# Tuning a minibinder against a MerR-type protein

The target is an HTH MerR-type domain-containing protein from Hyphomicrobiales, and the sequence used here may be just one domain of it. The site combines the target's N-terminal loop, a helical surface bearing hydrophobic side chains, nearby charged residues and a stretch near the C-terminus.

Target sequence: MPDFDRAFSTEFTPAEAAEATGVSVDLQRDWRRRDLLKPQRGSGHTRFRLPDLCRLYAMKVFSDIGVGPRRSNSFEPEGCDIMSPAGATIMAVPMMLHFAALSLRLAETDHDMDFRFVVIEEQAMGRTASLASYEKARRKRKSASPLLLVFDTKLAAEALLKNLPRSPISLKEAS

The binder is a 65-residue miniprotein with three helices. Its starting sequence: MTEEKVEKILEIFKKRLDKTPFSEKEKKKFYKEAKEYIKEKSSEKSFESILTMLLVFIKIQEQER

Predicted structure:
Amino acid sequence: MPDFDRAFSTEFTPAEAAEATGVSVDLQRDWRRRDLLKPQRGSGHTRFRLPDLCRLYAMKVFSDIGVGPRRSNSFEPEGCDIMSPAGATIMAVPMMLHFAALSLRLAETDHDMDFRFVVIEEQAMGRTASLASYEKARRKRKSASPLLLVFDTKLAAEALLKNLPRSPISLKEAS
Amino acid sequence: MTEEKVEKILEIFKKRLDKTPFSEKEKKKFYKEAKEYIKEKSSEKSFESILTMLLVFIKIQEQER
């Protein structure tokens, strides 16, 4: 049976993850102790694949501006209440992964997948492909927040890939 | 994840498989395994995560042929 969870097969060490994401090894350990990261399988050394790195990257960015990580019953949007501002990291991960796949030429543009921006208001969070369209609709709402925070998942994915010491996929070398 | 979203993932995946040079036997195998993956992961992974992993995996398998 193919292991679809290992589509991004390269494993990175905690030191490599720290360099790529800005999340120090000490902070990785602290977040794991607080149950903010997925449990590690087995008793071996900690290893990160690209989806794990997307999560670390987003958590770091949001944490640095005071939108700290939250414990969740799920690490994916479908398994949590994503309408909370604290769910921004959870929503960002699949979006970053899609744009990383696009950058690596492993995916194609798709209107159901091309949500570039996570947008955060005081009482709401969402995603949009177009900031212009979102802002236009937002201005018409009675309850529009005066605060709007935007996380550009495409730029985040590209920055993460640029920081990696090795390819996040392992292709067989063709001669 | 809703039945509607599951059906949409499978529809997109099948369309992608149909564009590959894999044999019909290989395509049937990948489709069956994708259904199992969705079933296993649907309670914990989003539509977008599952679809991305399936499509990236197939692209890599196609490139490694």
């Amino acid at each position: 049976m193919p292991d679809f969870d290992r589509a991004f097969s390269t494993e990175f060490t905690p030191a490599e993850a720290a360099e790529a994401t800005g999340v120090s090894v000490d902070l990785q350990r602290d977040w794991r102790r607080r149950d903010l990261l997925k449990p590690q399988r087995g008793s071996g050394h900690t290893r990160f694949r690209l989806p794990d790195l997307c999560r670390l990257y987003a958590m770091k960015v949001f944490s640095d501006i005071g939108v700290g990580p939250r414990r969740s019953n799920s690490f994916e949007p479908e398994g949590c209440d994503i309408m909370s501002p604290a769910g921004a990291t959870i929503m960002a991960v699949p979006m970053m992964l899609h744009f990383a796949a696009l950058s690596l030429r492993l995916a194609e543009t798709d209107h159901d997948m091309d949500f570039r921006f996570v947008v955060i208001e005081e009482q709401a969070m969402g995603r949009t492909a177009s900031l212009a369209s979102y802002e236009k609709a937002r201005r018409k709402r009675k309850s529009a927040s005066p605060l709007l925070l935007v996380f550009d998942t495409k730029l985040a994915a590209e920055a993460l890939l640029k920081n990696l010491p090795r390819s996040p996929i392992s292709l067989k070398e063709a001669s | 994840m809703t039945e509607e979203k599951v059906e949409k993932i499978l529809e997109i995946f099948k369309k992608r498989l149909d564009k590959t040079p894999f044999s019909e036997k290989e395509k049937k195998k990948f489709y069956k395994e994708a259904k199992e993956y969705i079933k296993e992961k649907s309670s914990e992974k989003s539509f977008e995560s599952i679809l991305t992993m399936l499509l990236v995996f197939i692209k890599i398998q196609e490139q490694e042929r």

All structures and binding outcomes here come from computational prediction, and none has been measured. Each trial mutates the baseline, meaning the best design so far, and is compared with it.

## The target's two ends and its charged patch

Trial 1 puts lysine in place of Glu64, at the end of binder helix 3. The glutamate rests against target Lys172 and hydrogen-bonds to its backbone. For this variant, predicted affinity rises relative to the baseline. Lys64 only grazes target Ser170 and Glu173, so direct contacts hardly explain the gain, though a positive charge may suit the nearby glutamate. The mutation is kept.

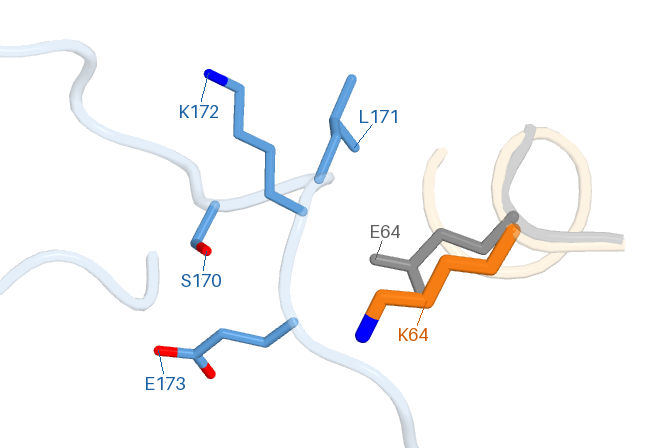
Lysine (orange) in place of Glu64 (gray), with target Ser170, Leu171, Lys172 and Glu173 in blue. Throughout, dashed lines are the polar contacts of just the one model drawn; the discussion ignores those that don't recur across predictions.

Trial 2 puts methionine in place of Glu33 and tryptophan in place of Glu48. Glu33, on helix 2, touches target Pro2 and Phe4. Glu48, on helix 3, touches target Met95 and Met113 and forms a salt bridge with Arg127. After these mutations, the binder is predicted to hold the target far more loosely, and both are dropped. Met33 adds target Met1, while Trp48 spreads over target Asp112, Met113, Phe115 and Arg127. The lost salt bridge is a plausible cause, but neither mutation is tested alone.

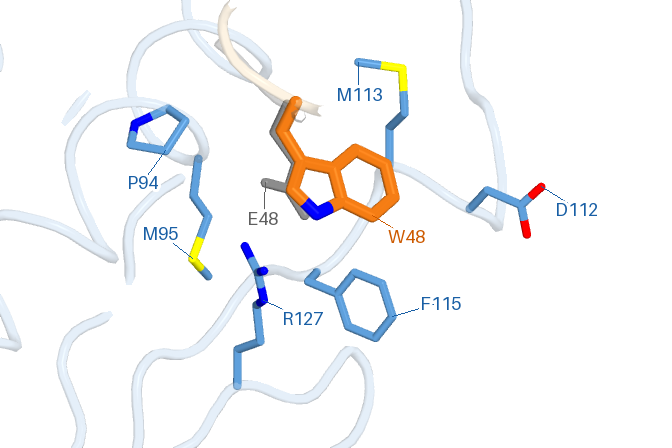
Tryptophan in place of Glu48, near target Met95, Asp112, Met113, Phe115 and Arg127.

Trial 3 puts leucine in place of Phe57, which reaches from helix 3 to target Pro2 and Phe4. With leucine introduced, computed affinity falls sharply, so Phe57 stays. Leucine touches both residues and target Ala7 too, suggesting that a flat aromatic ring fits here in a way a branched side chain cannot.

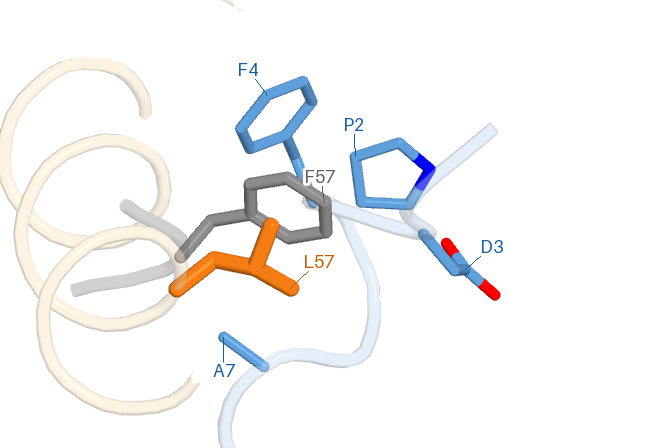
Leucine in place of Phe57, with target Pro2, Asp3, Phe4 and Ala7.

Trial 4 puts aspartate in place of Glu33, shortening the side chain beside target Pro2 and Phe4. In a word, the predicted effect is neutral, and the baseline stands. Asp33 retains both contacts and adds target Met1, so the acid's exact length seems unimportant.

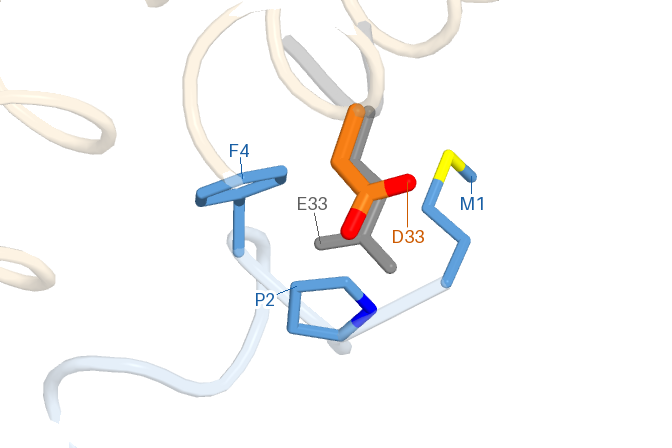
Aspartate in place of Glu33, beside target Met1, Pro2 and Phe4.

Trial 5 puts arginine in place of Lys8, the helix 1 salt-bridge partner of target Asp112, and histidine in place of Glu33, against target Pro2 and Phe4. For this variant, modelled affinity rises, and both mutations join the baseline. Arg8 preserves the bridge, and His33 covers target Met1, Pro2 and Phe4. Binder Phe30 now meets target Pro2, and binder Phe47 meets target Asp112. Removing a negative charge beside the acidic N-terminal loop may help, but the credit belongs to the pair.

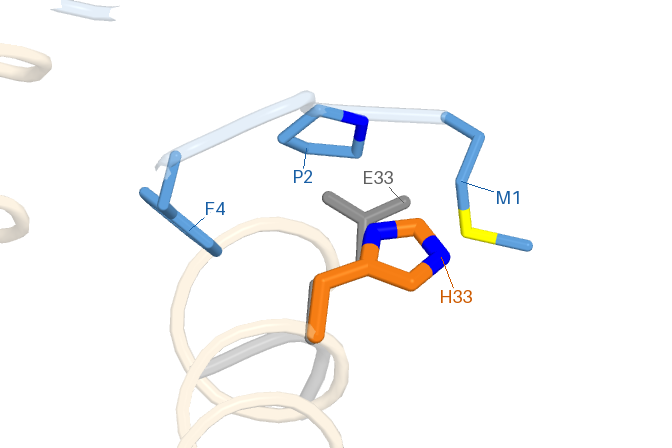
Histidine in place of Glu33, beside target Met1, Pro2 and Phe4.

## The centre of the interface

Trial 6 puts methionine in place of Lys45, a loop residue that brushes target Asp5, and arginine in place of Leu54, which lies on helix 3 against target Phe4. The binder is expected to hold on far more loosely, and the pair is discarded. No reliable bound arrangement emerges, so the new contacts are unknown. Forcing a charge into the hydrophobic packing around target Phe4 is one possible explanation.

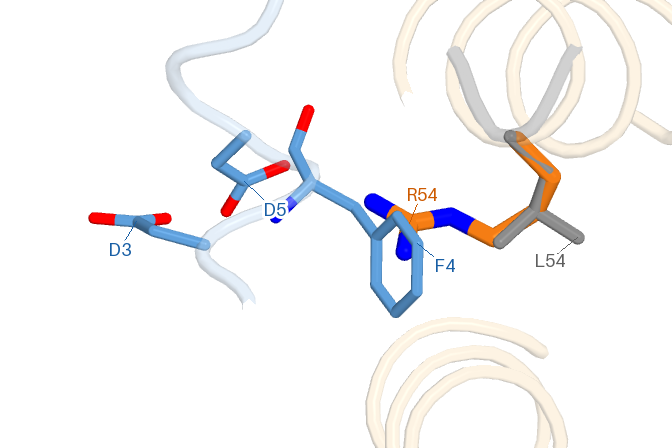
Arginine in place of Leu54, overlaid on the baseline pose with target Asp3, Phe4 and Asp5.

Trial 7 puts isoleucine in place of Met53, a helix 3 residue touching target Asp5, Phe8 and Pro51. With isoleucine introduced, predicted affinity holds steady, and Met53 remains. Ile53 leans on target Phe4 and Leu97 instead, apparently trading one set of packing contacts for a comparable one.

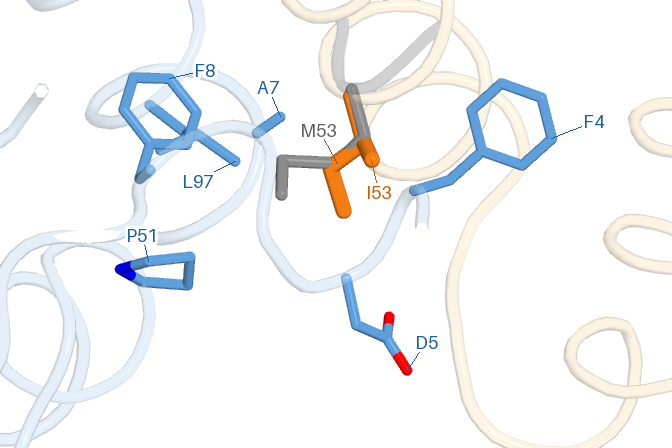
Isoleucine in place of Met53, among target Phe4, Asp5, Phe8, Pro51 and Leu97.

Trial 8 puts tryptophan in place of Phe30, on helix 2 against target Pro2, and arginine in place of Phe57, against target Pro2, Asp3 and Phe4. In short, the prediction is much worse, and neither is kept. The binder can no longer be placed with confidence. Losing the ring at position 57 would fit the leucine result, although the bulkier tryptophan may contribute.

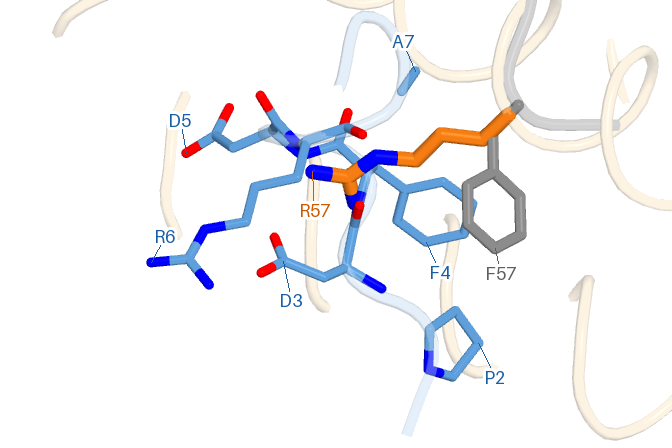
Arginine in place of Phe57, overlaid on the baseline pose with target Pro2 through Ala7.

Trial 9 puts serine in place of Met53, again changing the neighbour of target Asp5, Phe8 and Pro51. For the serine variant, computed affinity falls steeply, leaving the baseline unchanged. Ser53 touches only target Phe4, and new salt bridges elsewhere, from binder Arg8 and Lys19 to target Asp110 and Glu108, do not compensate. Since isoleucine is tolerated, the position probably needs hydrophobic bulk.

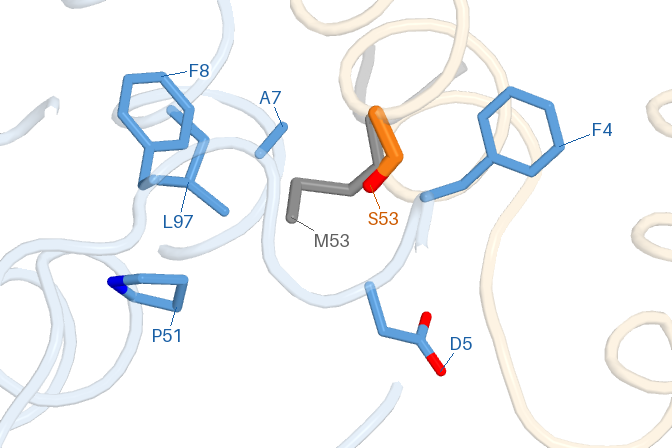
Serine in place of Met53, among target Phe4, Asp5, Phe8, Pro51 and Leu97.

Trial 10 puts valine in place of Tyr37 and alanine in place of Gln63. Tyr37, on helix 2, lies against target Phe4 and Asp5 and hydrogen-bonds to the latter. Gln63, on helix 3, skims target Leu106 and Leu171. After these mutations, the modelled grip is far looser, so both are dropped. The binder's placement is uncertain. Valine lacks tyrosine's reach and hydroxyl, making it the likelier cause, though the trial cannot separate the two.

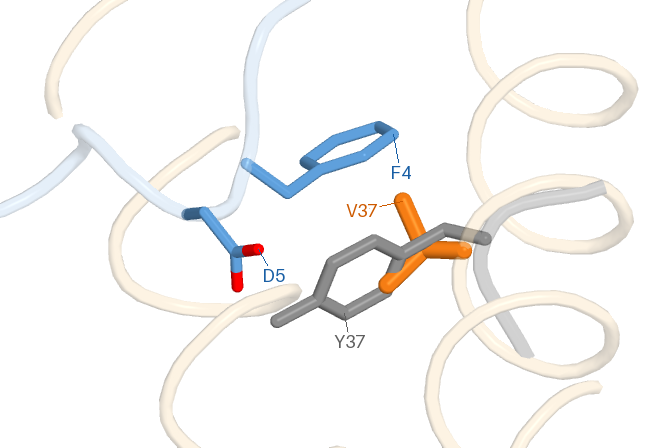
Valine in place of Tyr37, overlaid on the baseline pose with target Phe4 and Asp5.

Trial 11 puts phenylalanine in place of Ser49, on helix 3 and only just within reach of target Pro94 and Leu97. With phenylalanine introduced, predicted affinity rises, giving a new baseline. The ring settles against target Pro51 and Leu97, probably covering nonpolar surface that the small, polar serine leaves exposed.

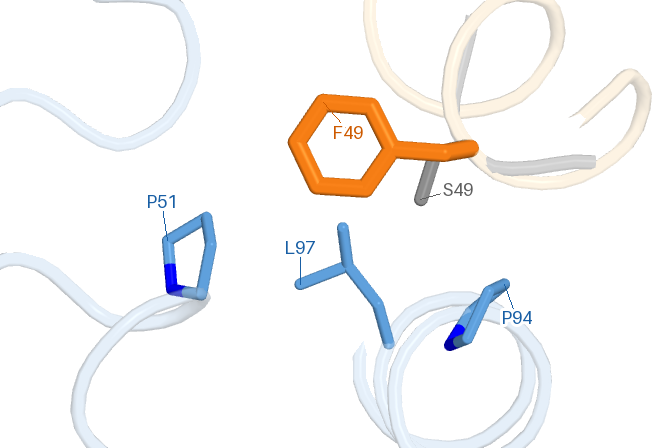
Phenylalanine in place of Ser49, with target Pro51, Pro94 and Leu97.

## Along the target's N-terminal loop

Trial 12 puts histidine in place of Phe57, which now contacts target Pro2, Asp3, Phe4 and Ala7. In a word, the prediction is worse, and Phe57 stays. His57 retains only target Pro2 and Phe4. The penalty is milder than leucine's, consistent with a smaller, more polar ring being a partial substitute.

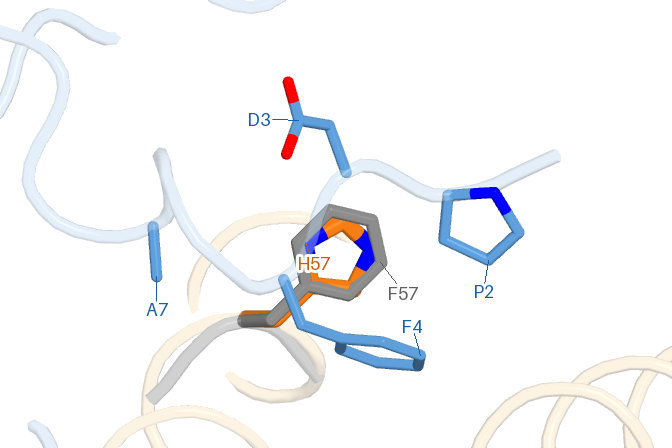
Histidine in place of Phe57, with target Pro2, Asp3, Phe4 and Ala7.

Trial 13 puts lysine in place of Phe30, which rests on target Pro2. For this variant, expected affinity falls, and the baseline stands. Lys30 merely brushes target Phe4, and binder Ala34 loses its contact with that residue. A flexible, charged side chain is probably a poorer partner for proline than an aromatic face.

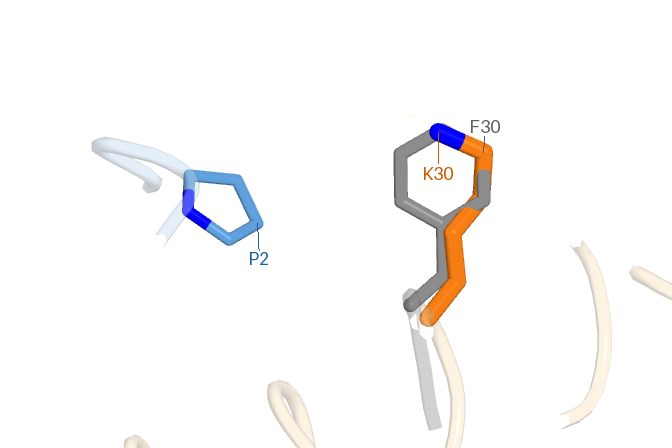
Lysine in place of Phe30, near target Pro2.

Trial 14 puts lysine in place of Phe57, the ring against target Pro2, Asp3, Phe4 and Ala7. The binder is predicted to hold on far more loosely, and the mutation is rejected. The binder shifts, Lys57 touches only target Asp3, and binder His33 leaves target Pro2 and Phe4. Even beside an acidic loop, positive charge seems unable to replace aromatic packing.

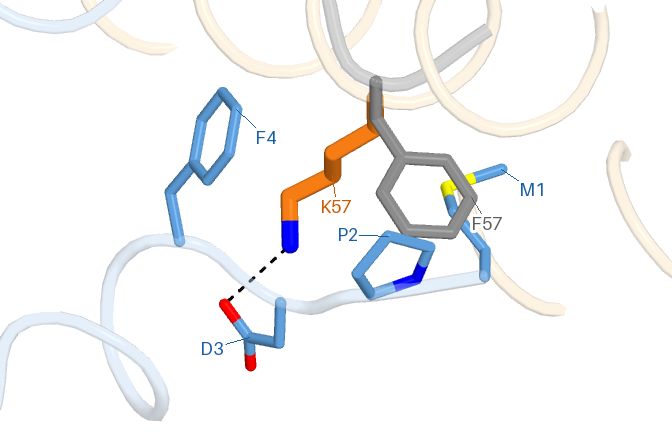
Lysine in place of Phe57, with the baseline binder overlaid on the new pose beside target Met1 through Phe4.

## Charged contacts and the target's termini

Trial 15 puts tyrosine in place of Glu48, which touches target Met113 and pairs with target Arg127. With tyrosine introduced, computed affinity falls, so Glu48 remains. Tyr48 contacts target Pro94, Asp112, Met113, Phe115 and Arg127 and hydrogen-bonds to the Asp112 backbone. However, the salt bridge disappears, and binder His33 and Ala34 lose target Phe4. As the tryptophan variant also suggests, a broader footprint may not repay the lost charge pair.

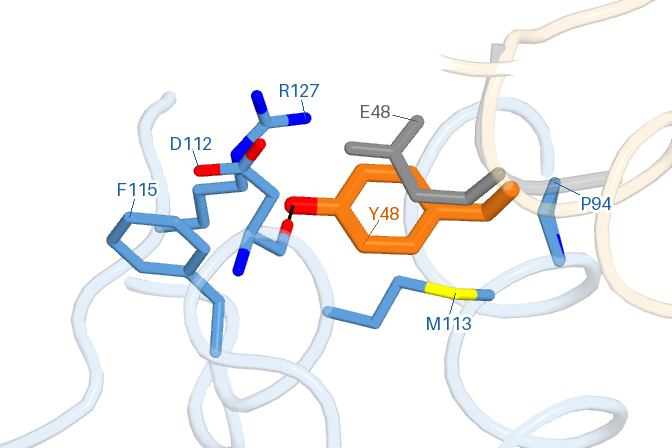
Tyrosine in place of Glu48, with target Pro94, Asp112, Met113, Phe115 and Arg127.

Trial 16 puts glutamate in place of Lys5, which forms a salt bridge from helix 1 to target Glu78. Summed up in a word, the prediction is neutral, and Lys5 stays. Glu5 makes no lasting target contact, so this particular bridge appears dispensable.

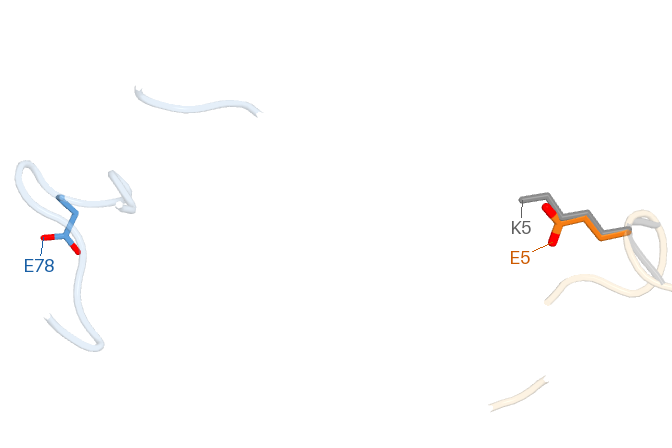
Glutamate in place of Lys5, with target Glu78.

Trial 17 puts leucine in place of Ala34, on helix 2 against target Phe4, and proline in place of Lys64, now against target Leu171. For this variant, predicted affinity falls sharply, and neither mutation is kept. There is no dependable bound structure to inspect. Leucine may crowd target Phe4, or proline may disturb the end of the binder's helix.

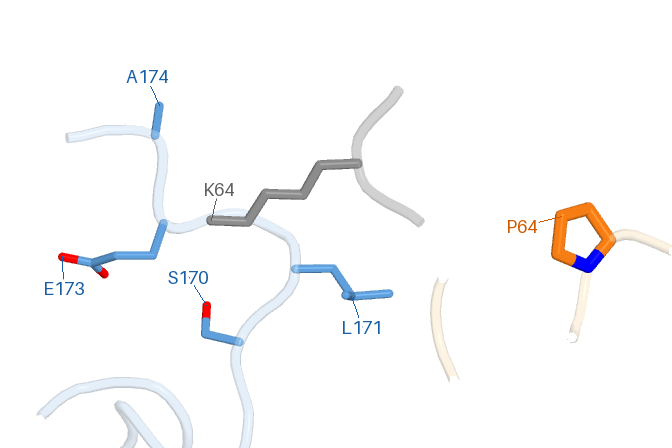
Proline in place of Lys64, overlaid on the baseline pose with target Ser170, Leu171, Glu173 and Ala174.

## The whole interface

The best design comes from trial 11. It carries Arg8, His33, Phe49 and Lys64 and is predicted to bind far better than the starting design.

Final sequence: MTEEKVERILEIFKKRLDKTPFSEKEKKKFYKHAKEYIKEKSSEKSFEFILTMLLVFIKIQEQKR

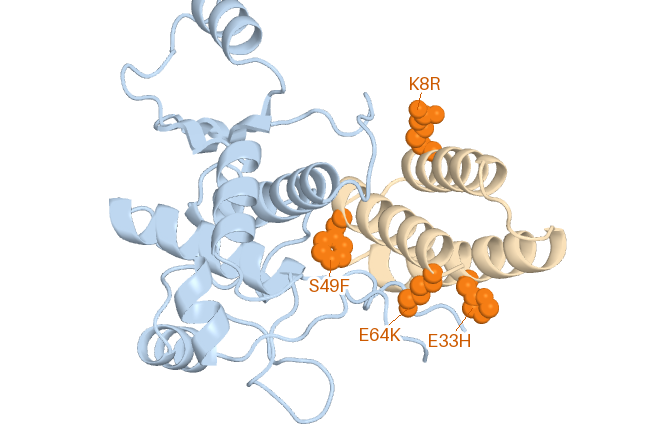
The final complex, with the target pale blue, the binder pale orange and the side chains that differ from the start as orange spheres.

The predictions favor a binder that wraps target Pro2 and Phe4 in aromatic and hydrophobic side chains, most clearly Phe57 and also Phe30. Binder Ala34, Tyr37 and Leu54 look worth preserving, though that evidence comes from paired mutations. Near target Pro51 and Leu97, the predictions favor phenylalanine at binder position 49 and methionine or isoleucine at 53.

Around this core, they favor binder Glu48 opposite target Arg127, lysine at 64, and Arg8 together with His33, while position 5 accepts either charge. They argue against lysine at 30 or 57, a small polar residue at 53, and a large aromatic in place of the glutamate at 48, however much surface it touches.